# Fitting a minibinder to a bacterial (d)CMP kinase

The starting design is a 77-residue minibinder laid against a bacterial (d)CMP kinase. Nothing here has been tested at the bench: every structure and every effect on binding is a model's prediction.

Target sequence: MTKEILNRILIVGDAGRGKSTLASKISAKLGIPHYSTDDFYYEVKFSKVRNRPESIEKIKEIFKNDKWIIEGTTKHLIDPGLHSADKIIHLRYKSILTQWIFLIKRYFQRENETIGGLYKLMRHVLYKKYHLGHRKGKPTPTEIIDPHKHKVATLSSFKEIDEFINSL

Starting binder: MSYKRLRGVEFESVEELKDFLDYLDDNDQPYYYRLANGKSDFGAPSEPFRPSPDDLPVRVYLVDSPDERERVEALLA

This is the structural model for those sequences.
Amino acid sequence: MTKEILNRILIVGDAGRGKSTLASKISAKLGIPHYSTDDFYYEVKFSKVRNRPESIEKIKEIFKNDKWIIEGTTKHLIDPGLHSADKIIHLRYKSILTQWIFLIKRYFQRENETIGGLYKLMRHVLYKKYHLGHRKGKPTPTEIIDPHKHKVATLSSFKEIDEFINSL
Amino acid sequence: MSYKRLRGVEFESVEELKDFLDYLDDNDQPYYYRLANGKSDFGAPSEPFRPSPDDLPVRVYLVDSPDERERVEALLA
Repeated sequence: MTKEILNRILIVGDAGRGKSTLASKISAKLGIPHYSTDDFYYEVKFSKVRNRPESIEKIKEIFKNDKWIIEGTTKHLIDPGLHSADKIIHLRYKSILTQWIFLIKRYFQRENETIGGLYKLMRHVLYKKYHLGHRKGKPTPTEIIDPHKHKVATLSSFKEIDEFINSL
Repeated sequence: MSYKRLRGVEFESVEELKDFLDYLDDNDQPYYYRLANGKSDFGAPSEPFRPSPDDLPVRVYLVDSPDERERVEALLA
């Protein structure tokens, strides 16, 4: 099979799909530095938020580099990189039912989850997918990357993720 | 949940707080907030916290589930 040479990779997708893990694996295989949008959004991770114009400026500096892997979904941070990316990887569930099954399995595997919390997470996914309530007018990851679909690889399973990594 | 996530992020501006809550929502991140008057609750996708100047300062904590009040309050005590 012909191996594609990729220097600038954007990884997009909902939480729980393994964006950070995939970024780390590709980074290790290709020798390319990787970043999360959290690295730019926070001045001190989970404790202090960076000023938005400053966060955008910092991530734009990375997007100008010859080689980068960036994972994240926040539109204002990833927008500057959509054009310069060689490949956009979209990690998503095959369907909302698949995503709900994942949430239900997580509930049974974790002791810090409640039935009320599970319900709220399932509603969140539904609201996000169908632009309900406060999600009206907010784009999904699919909509953000759609103008660049010619360079999008959609990965919906661990098998597809493994096959992608092996093709590099 | 990690200890670093229980430090929380404090806000004294409604605009900055709204931006942060939007970031958390975009990233599917549940949160717990504590107001200046001591009231606290979870943010939910269908019922996001809507801050006003009278709520400030507000501290927001990243949580694994949007319904863990007893556990979160015990960890924050």

The binder's second helix runs through the middle of the interface. Its Phe20 and Tyr23 rest on the target's Tyr41 and Tyr42, while Asp22, Asp25, Asp26 and the adjoining Asp28 face a basic patch formed by the target's Lys128, Arg135 and Lys138. The binder loop spanning residues 44 to 48 lies along the target helix carrying Lys120 and His124. At the edges, the binder's first helix meets the target's Phe46, and its third helix approaches the target's Asn112.

Each variant is compared with the incumbent, the best design so far.

## The edges and the central helix

The first variant combines G8T and A44R, both in loops, with D67N in the third helix, and the predicted result is a loss in binding relative to the starting design. Thr8 gains a backbone hydrogen bond to the target's Phe46, and Asn67 bonds to the target's Glu113 and Thr114. However, Arg44 puts a positive charge beside the target's Lys120, where alanine simply packed. That repulsion may outweigh the new bonds.

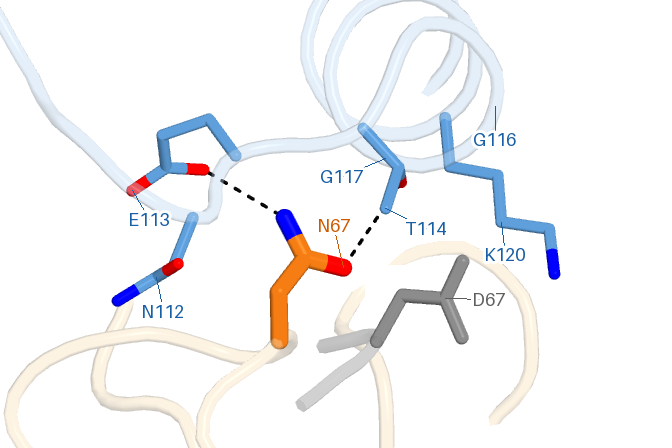
D67N near the target's Glu113 and Thr114, with the old side chain in gray, the new one in orange and target residues in blue. Dashes in these pictures mark polar contacts in a single prediction; the description keeps to bonds found in a majority of the models.

Next to the incumbent, a variant with F20I in the central helix and the loop changes S46L and S65N is predicted to bind far worse. Ile20 still reaches the target's Tyr41 and Val49 but loses Tyr42. Leu46 sits on the target's Lys120 and His124, whereas serine lay against Arg123 and Tyr127. Position 65 hardly engages in either form. The lost aromatic contact and the shifted loop are both plausible causes.

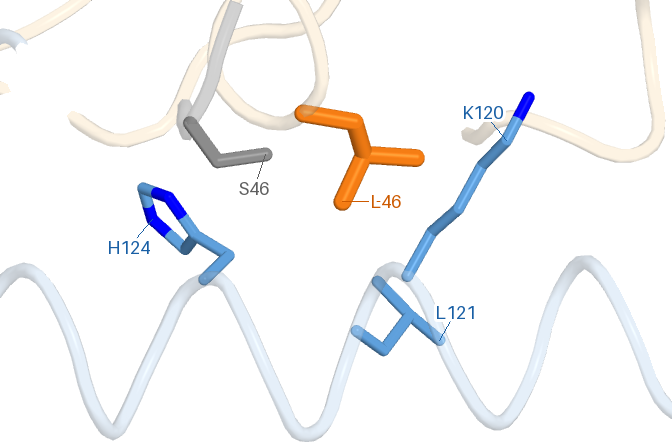
S46L beside the target's Lys120, Leu121 and His124, with the old binder overlaid on the new pose.

It seems from the model that R5I in the first helix, S46P in the loop and D67E in the third helix together bind less strongly than the incumbent. Pro46 nestles along the target helix from Lys120 to Tyr127, but both edges let go. Ile5 gives up arginine's contact with the target's Phe46, and Glu67 loses aspartate's hold on the target's Thr114 and Gly116.

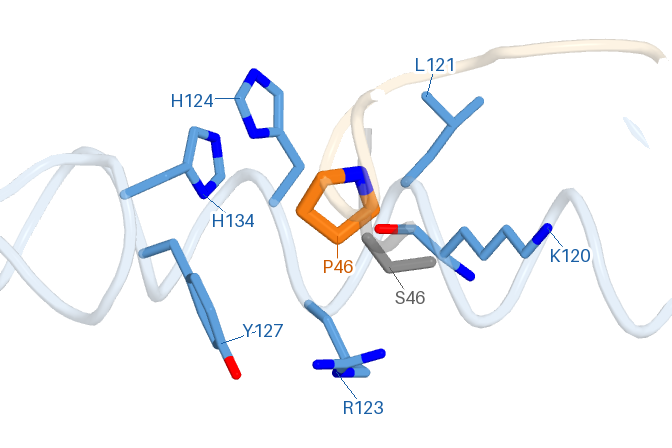
S46P among the target's Lys120, Arg123, His124 and Tyr127, with the old binder superimposed on the new pose.

On this prediction, D19T alone, in the central helix, would make binding much weaker. Both aspartate and threonine only graze the target's Tyr41 and Arg52, so direct contacts do not explain the drop. A negative charge near Arg52 may help even without a steady salt bridge.

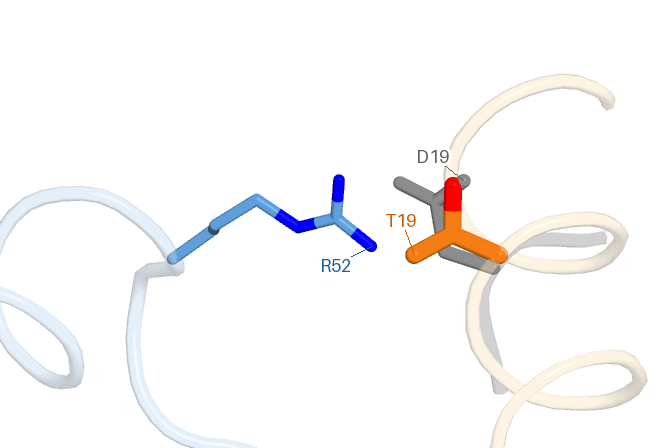
D19T near the target's Arg52.

For F20V with the loop changes D64N and S65M, the computed result is a large loss. The model cannot place this binder with confidence, so there are no new contacts to read. The variant replaces both the ring that covered the target's Tyr41, Tyr42 and Val49 and the aspartate whose backbone bonded to the target's Arg106.

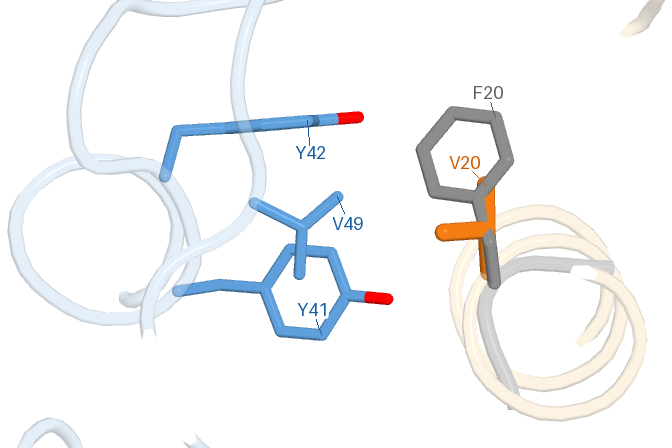
F20V with the target's Tyr41, Tyr42 and Val49.

## The basic patch and the neighboring loop

A variant carrying D25L in the central helix, D28E just beyond it and P66Q in the third helix is expected to bind worse than the incumbent. Leu25 still touches the target's His134 but cannot form salt bridges with Arg135 and Lys138. Glu28 keeps its charge yet misses the target's Lys128. Gln66 rests on the target's Glu113, leaving proline's place against Gly117, Lys120 and Leu121. The lost charge pairing is a likely contributor.

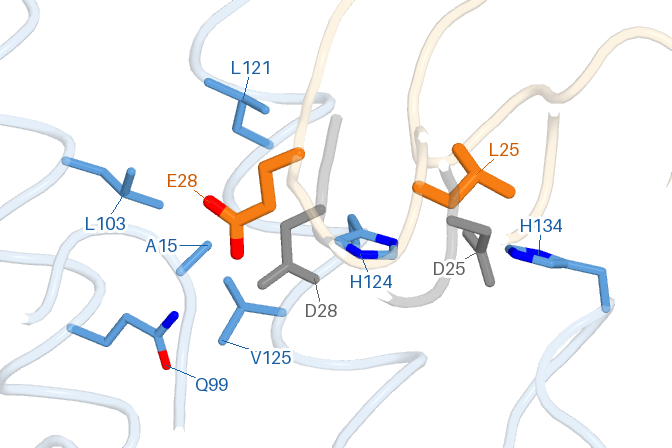
D28E and D25L near the target's Ala15, His124 and His134.

The single loop change P48L appears, in the model, to bind more strongly than the incumbent. Leucine packs on the target's His134, just as proline did, and the differences show up elsewhere. The binder's Tyr23 adds hydrogen bonds to the target's Thr37 and the backbone of Asp38, and its Asp25 settles against the target's Arg135, while its Asp64 and Pro66 shed contacts. Removing proline's backbone constraint may let the binder seat differently. P48L is carried forward.

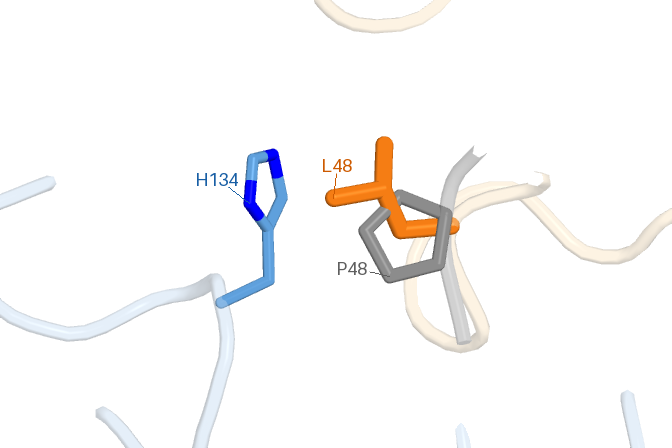
P48L beside the target's His134.

## The aromatic patch under the central helix

By prediction, K4E in the first helix, together with F20L and D28E, would weaken binding. Position 4 stays on the fringe. Glu28 keeps the salt bridge to the target's Lys128 this time, though it loses aspartate's hydrogen bond to His124. Leu20 holds the target's Tyr41 but no longer covers Tyr42 or Val49, which makes it a reasonable suspect.

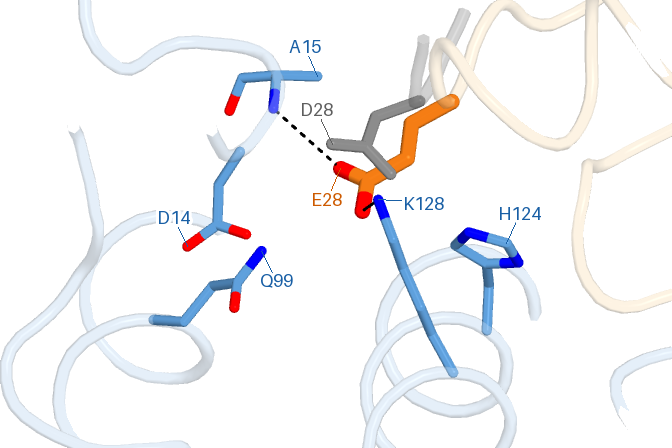
D28E among the target's Asp14, Ala15, His124 and Lys128.

Combining Y23H in the central helix with the loop changes D28G and A44S gives a predicted loss relative to the incumbent. His23 packs on the target's Tyr41 and Thr74 without tyrosine's hydrogen bonds to Thr37 and Asp38. Gly28 has no side chain to offer the target's His124 or Lys128, and Ser44 loses alanine's contact with the target's Lys120 and Leu121. With all three sites giving something up, none can be singled out.

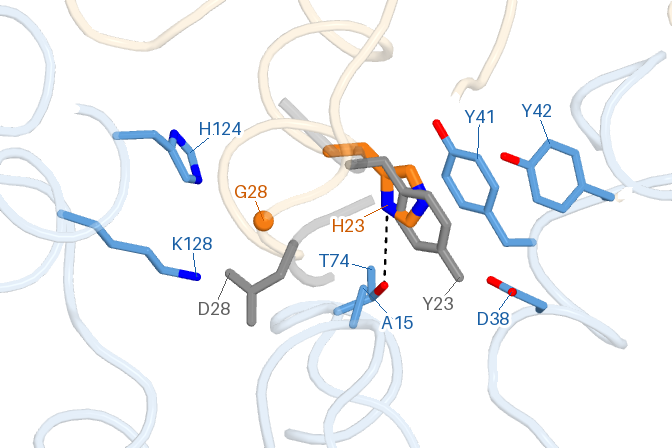
Y23H and D28G near the target's Asp38, Tyr41, Thr74, His124 and Lys128.

Next to the incumbent, the Y23N variant is predicted to bind about equally well. Asparagine also lacks the bonds to the target's Thr37 and Asp38, but it stays against Tyr41 and makes its own hydrogen bond to Thr74. Evidently the ring can be spared, perhaps because another polar link takes over. The incumbent keeps Tyr23.

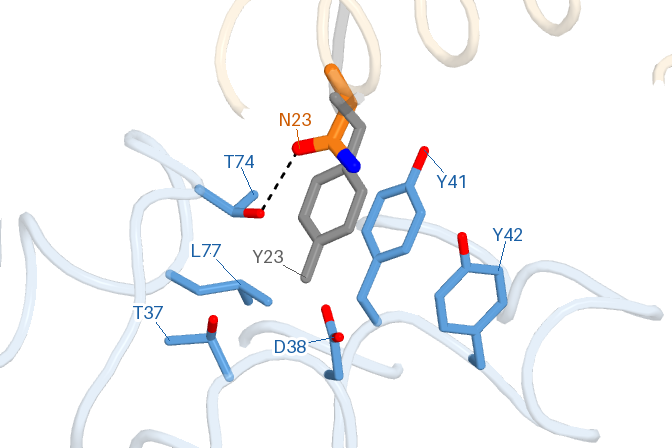
Y23N among the target's Thr37, Asp38, Tyr41 and Thr74.

On its own, F20L seems in the model to bind less strongly than the incumbent. Leucine again packs on the target's Tyr41 and adds a backbone hydrogen bond to it, but leaves Tyr42 and Val49 uncovered. This isolates a cost at position 20. Being hydrophobic is apparently not enough here, and phenylalanine's broad, flat ring probably suits the patch because it spans all of it.

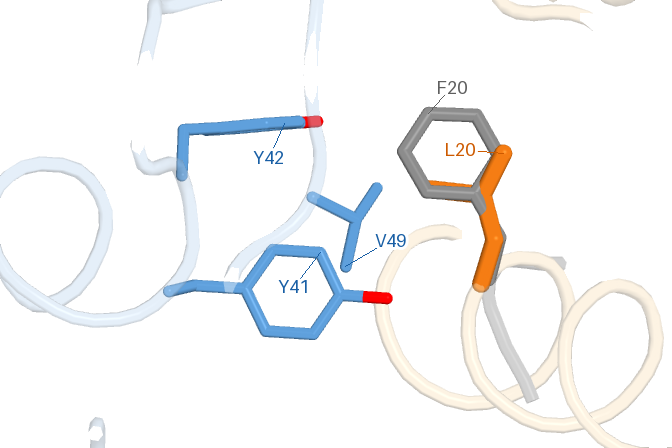
F20L against the target's Tyr41, Tyr42 and Val49.

## Charged contacts around the target's Lys120 to Arg135

On this prediction, D25I with D41N in the third strand and P45V in the loop would make binding far weaker. Val45 packs on the target's His124 as proline did. Ile25 loses the salt bridge to the target's Arg135, and Asn41 loses the one that the incumbent makes to the target's Lys120. The binder's neighboring Phe42 also comes away. Removing acids opposite a positive surface probably accounts for much of the damage.

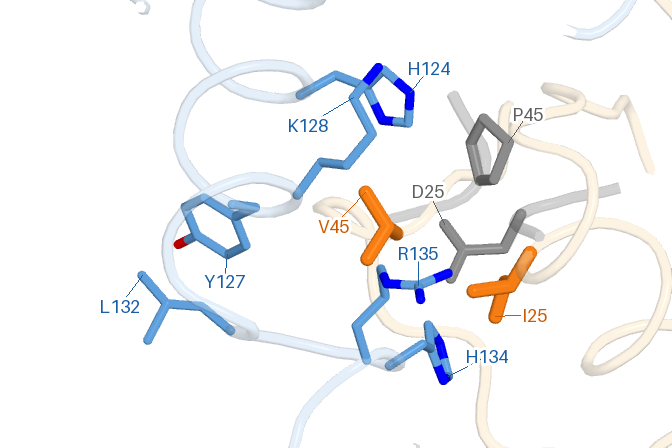
P45V and D25I near the target's His124, Lys128 and Arg135.

For D25W and N27L in the central helix, plus L62V in the fourth strand, the modelled result is a loss. Trp25 spreads over the target's His124, His134 and Arg135 and hydrogen bonds to His124, but forfeits the salt bridge. Leu27 drops asparagine's hydrogen bond to the target's Thr74, while Val62 stays on the target's Phe46. Extra packing does not seem to repay the missing polar contacts.

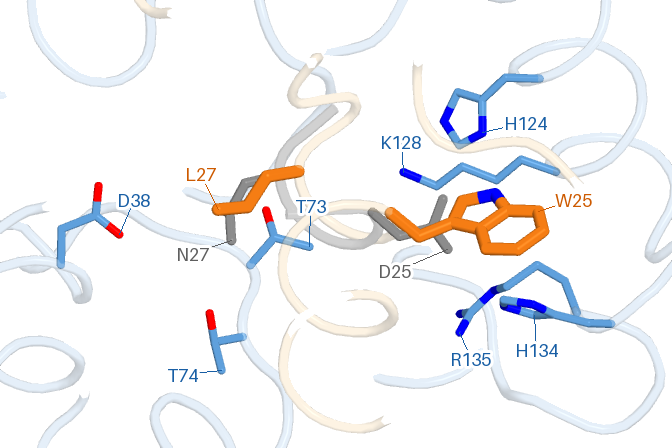
D25W and N27L near the target's Thr74, His124, His134 and Arg135.

The variant with D25E, the loop change E47M and L62M is predicted to bind worse than the incumbent. Glu25 preserves the salt bridge to the target's Arg135 and adds a hydrogen bond to His134. Met47 trades the target's Lys120 for His134, and Met62 remains on the target's Phe46. Meanwhile the binder's Tyr23 slips away from the target's Thr37 and Thr74. Keeping an acid at position 25 is not sufficient in this combination.

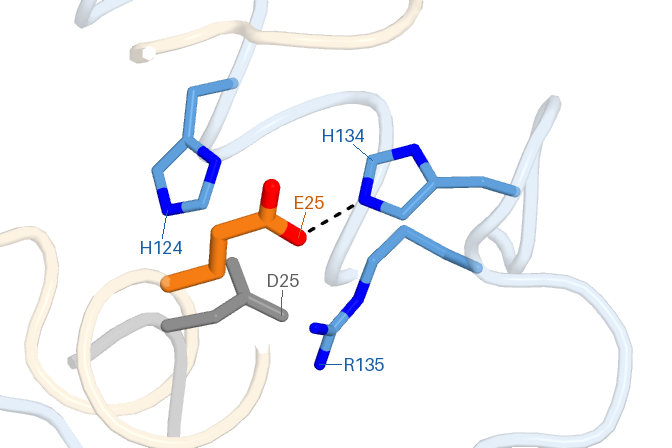
D25E beside the target's His124, His134 and Arg135.

Together, the loop changes G8V, D28L and S46L appear in the model to bind less strongly than the incumbent. Val8 gains a backbone hydrogen bond to the target's Phe46. Leu28 still touches the target's His124, but loses the hydrogen bonds to it and to Ala15, along with the salt bridge to Lys128. Leu46 exchanges serine's bond to the target's His124 backbone for packing on His134. These two sites may need polar groups more than bulk.

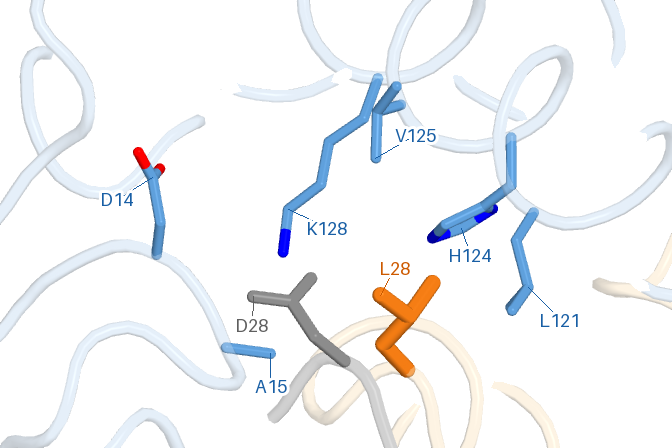
D28L among the target's Asp14, Ala15, His124 and Lys128.

## Packing at the edges and the center

By prediction, R7V in the first helix, A44V in the loop and E70Y in the third helix would make binding stronger. Val7 now packs on the target's Ser47 and Tyr70 on the target's Asn112, where the charged originals made only glancing contact. Val44 keeps alanine's contacts with the target's Lys120 and Leu121 and extends to His124. In the central helix, the binder's Asp22 takes up a salt bridge to the target's Arg135 as Asp26 gives one up. Closer packing plausibly explains the gain, though no single change can be credited. All three are carried forward.

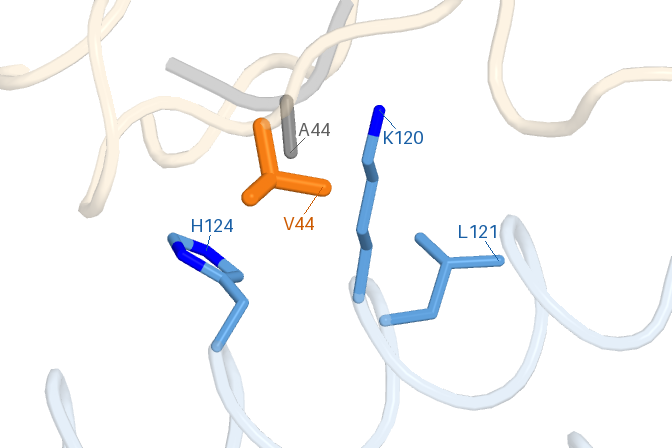
A44V against the target's Lys120, Leu121 and His124.

For Y23W, back in the central helix, the predicted result is a loss relative to the new incumbent. Tryptophan retains the packing on the target's Tyr41, Tyr42 and Thr74, but not the hydrogen bonds to Thr37 and Asp38. Unlike asparagine, it makes no replacement bond, which suggests that this site values a well-placed polar group over a larger ring.

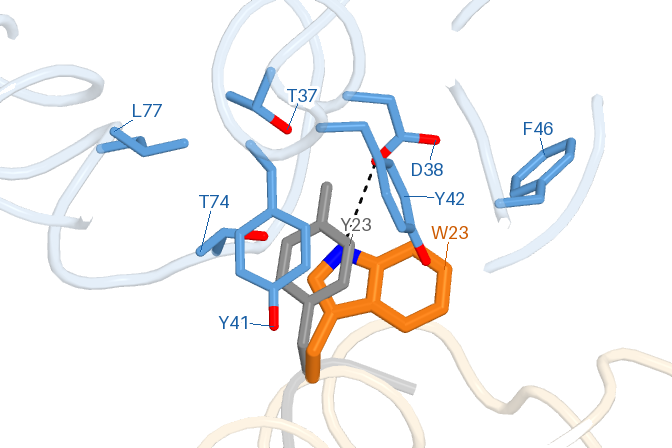
Y23W among the target's Thr37, Asp38, Tyr41, Tyr42 and Thr74.

## What the target asks of a binder

The best design carries R7V, A44V, P48L and E70Y. It has a confidently modelled interface and is predicted to bind far better than the starting design.

Final binder: MSYKRLVGVEFESVEELKDFLDYLDDNDQPYYYRLANGKSDFGVPSELFRPSPDDLPVRVYLVDSPDERYRVEALLA

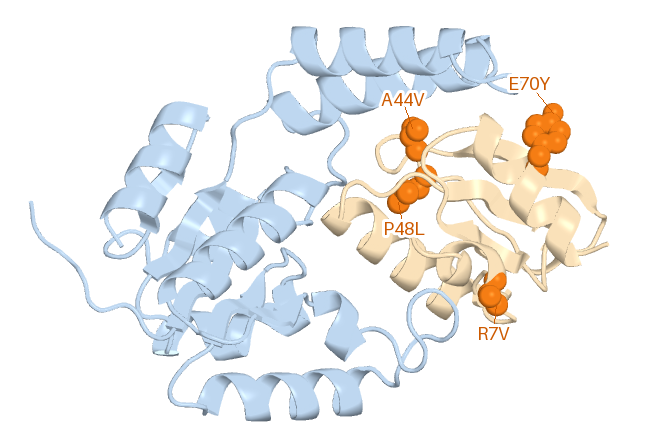
The final complex, with the target in pale blue, the binder in pale orange and side chains that differ from the start as orange spheres.

In the central helix, the predictions favor phenylalanine at binder position 20, spanning the target's Tyr41, Tyr42 and Val49. Position 23 does best with a side chain that both packs on the target's Tyr41 and hydrogen bonds nearby, as tyrosine and asparagine do.

They also favor acids opposite the target's basic residues. In the final design, the binder's Asp19 pairs with Arg52, its Asp22, Asp25 and Asp26 with the patch of Lys128, Arg135 and Lys138, and its Asp41 with Lys120. Every variant replacing the binder's Asp25, Asp28 or Ser46 fares worse, although always alongside other changes.

Around that core, the model prefers leucine to proline at binder position 48, even though Leu48 has no steady target contact in the final design. It favors Val7, Val44 and Tyr70 as a set, packing on the target's Ser47, Lys120 to His124, and Asn112 respectively.

The changes to avoid, on these predictions, are an aliphatic side chain at binder position 20, tryptophan at 23 and threonine at 19. More tentatively, avoid a positive charge facing the target's Lys120, and hydrophobic replacements for residues that already make salt bridges or hydrogen bonds.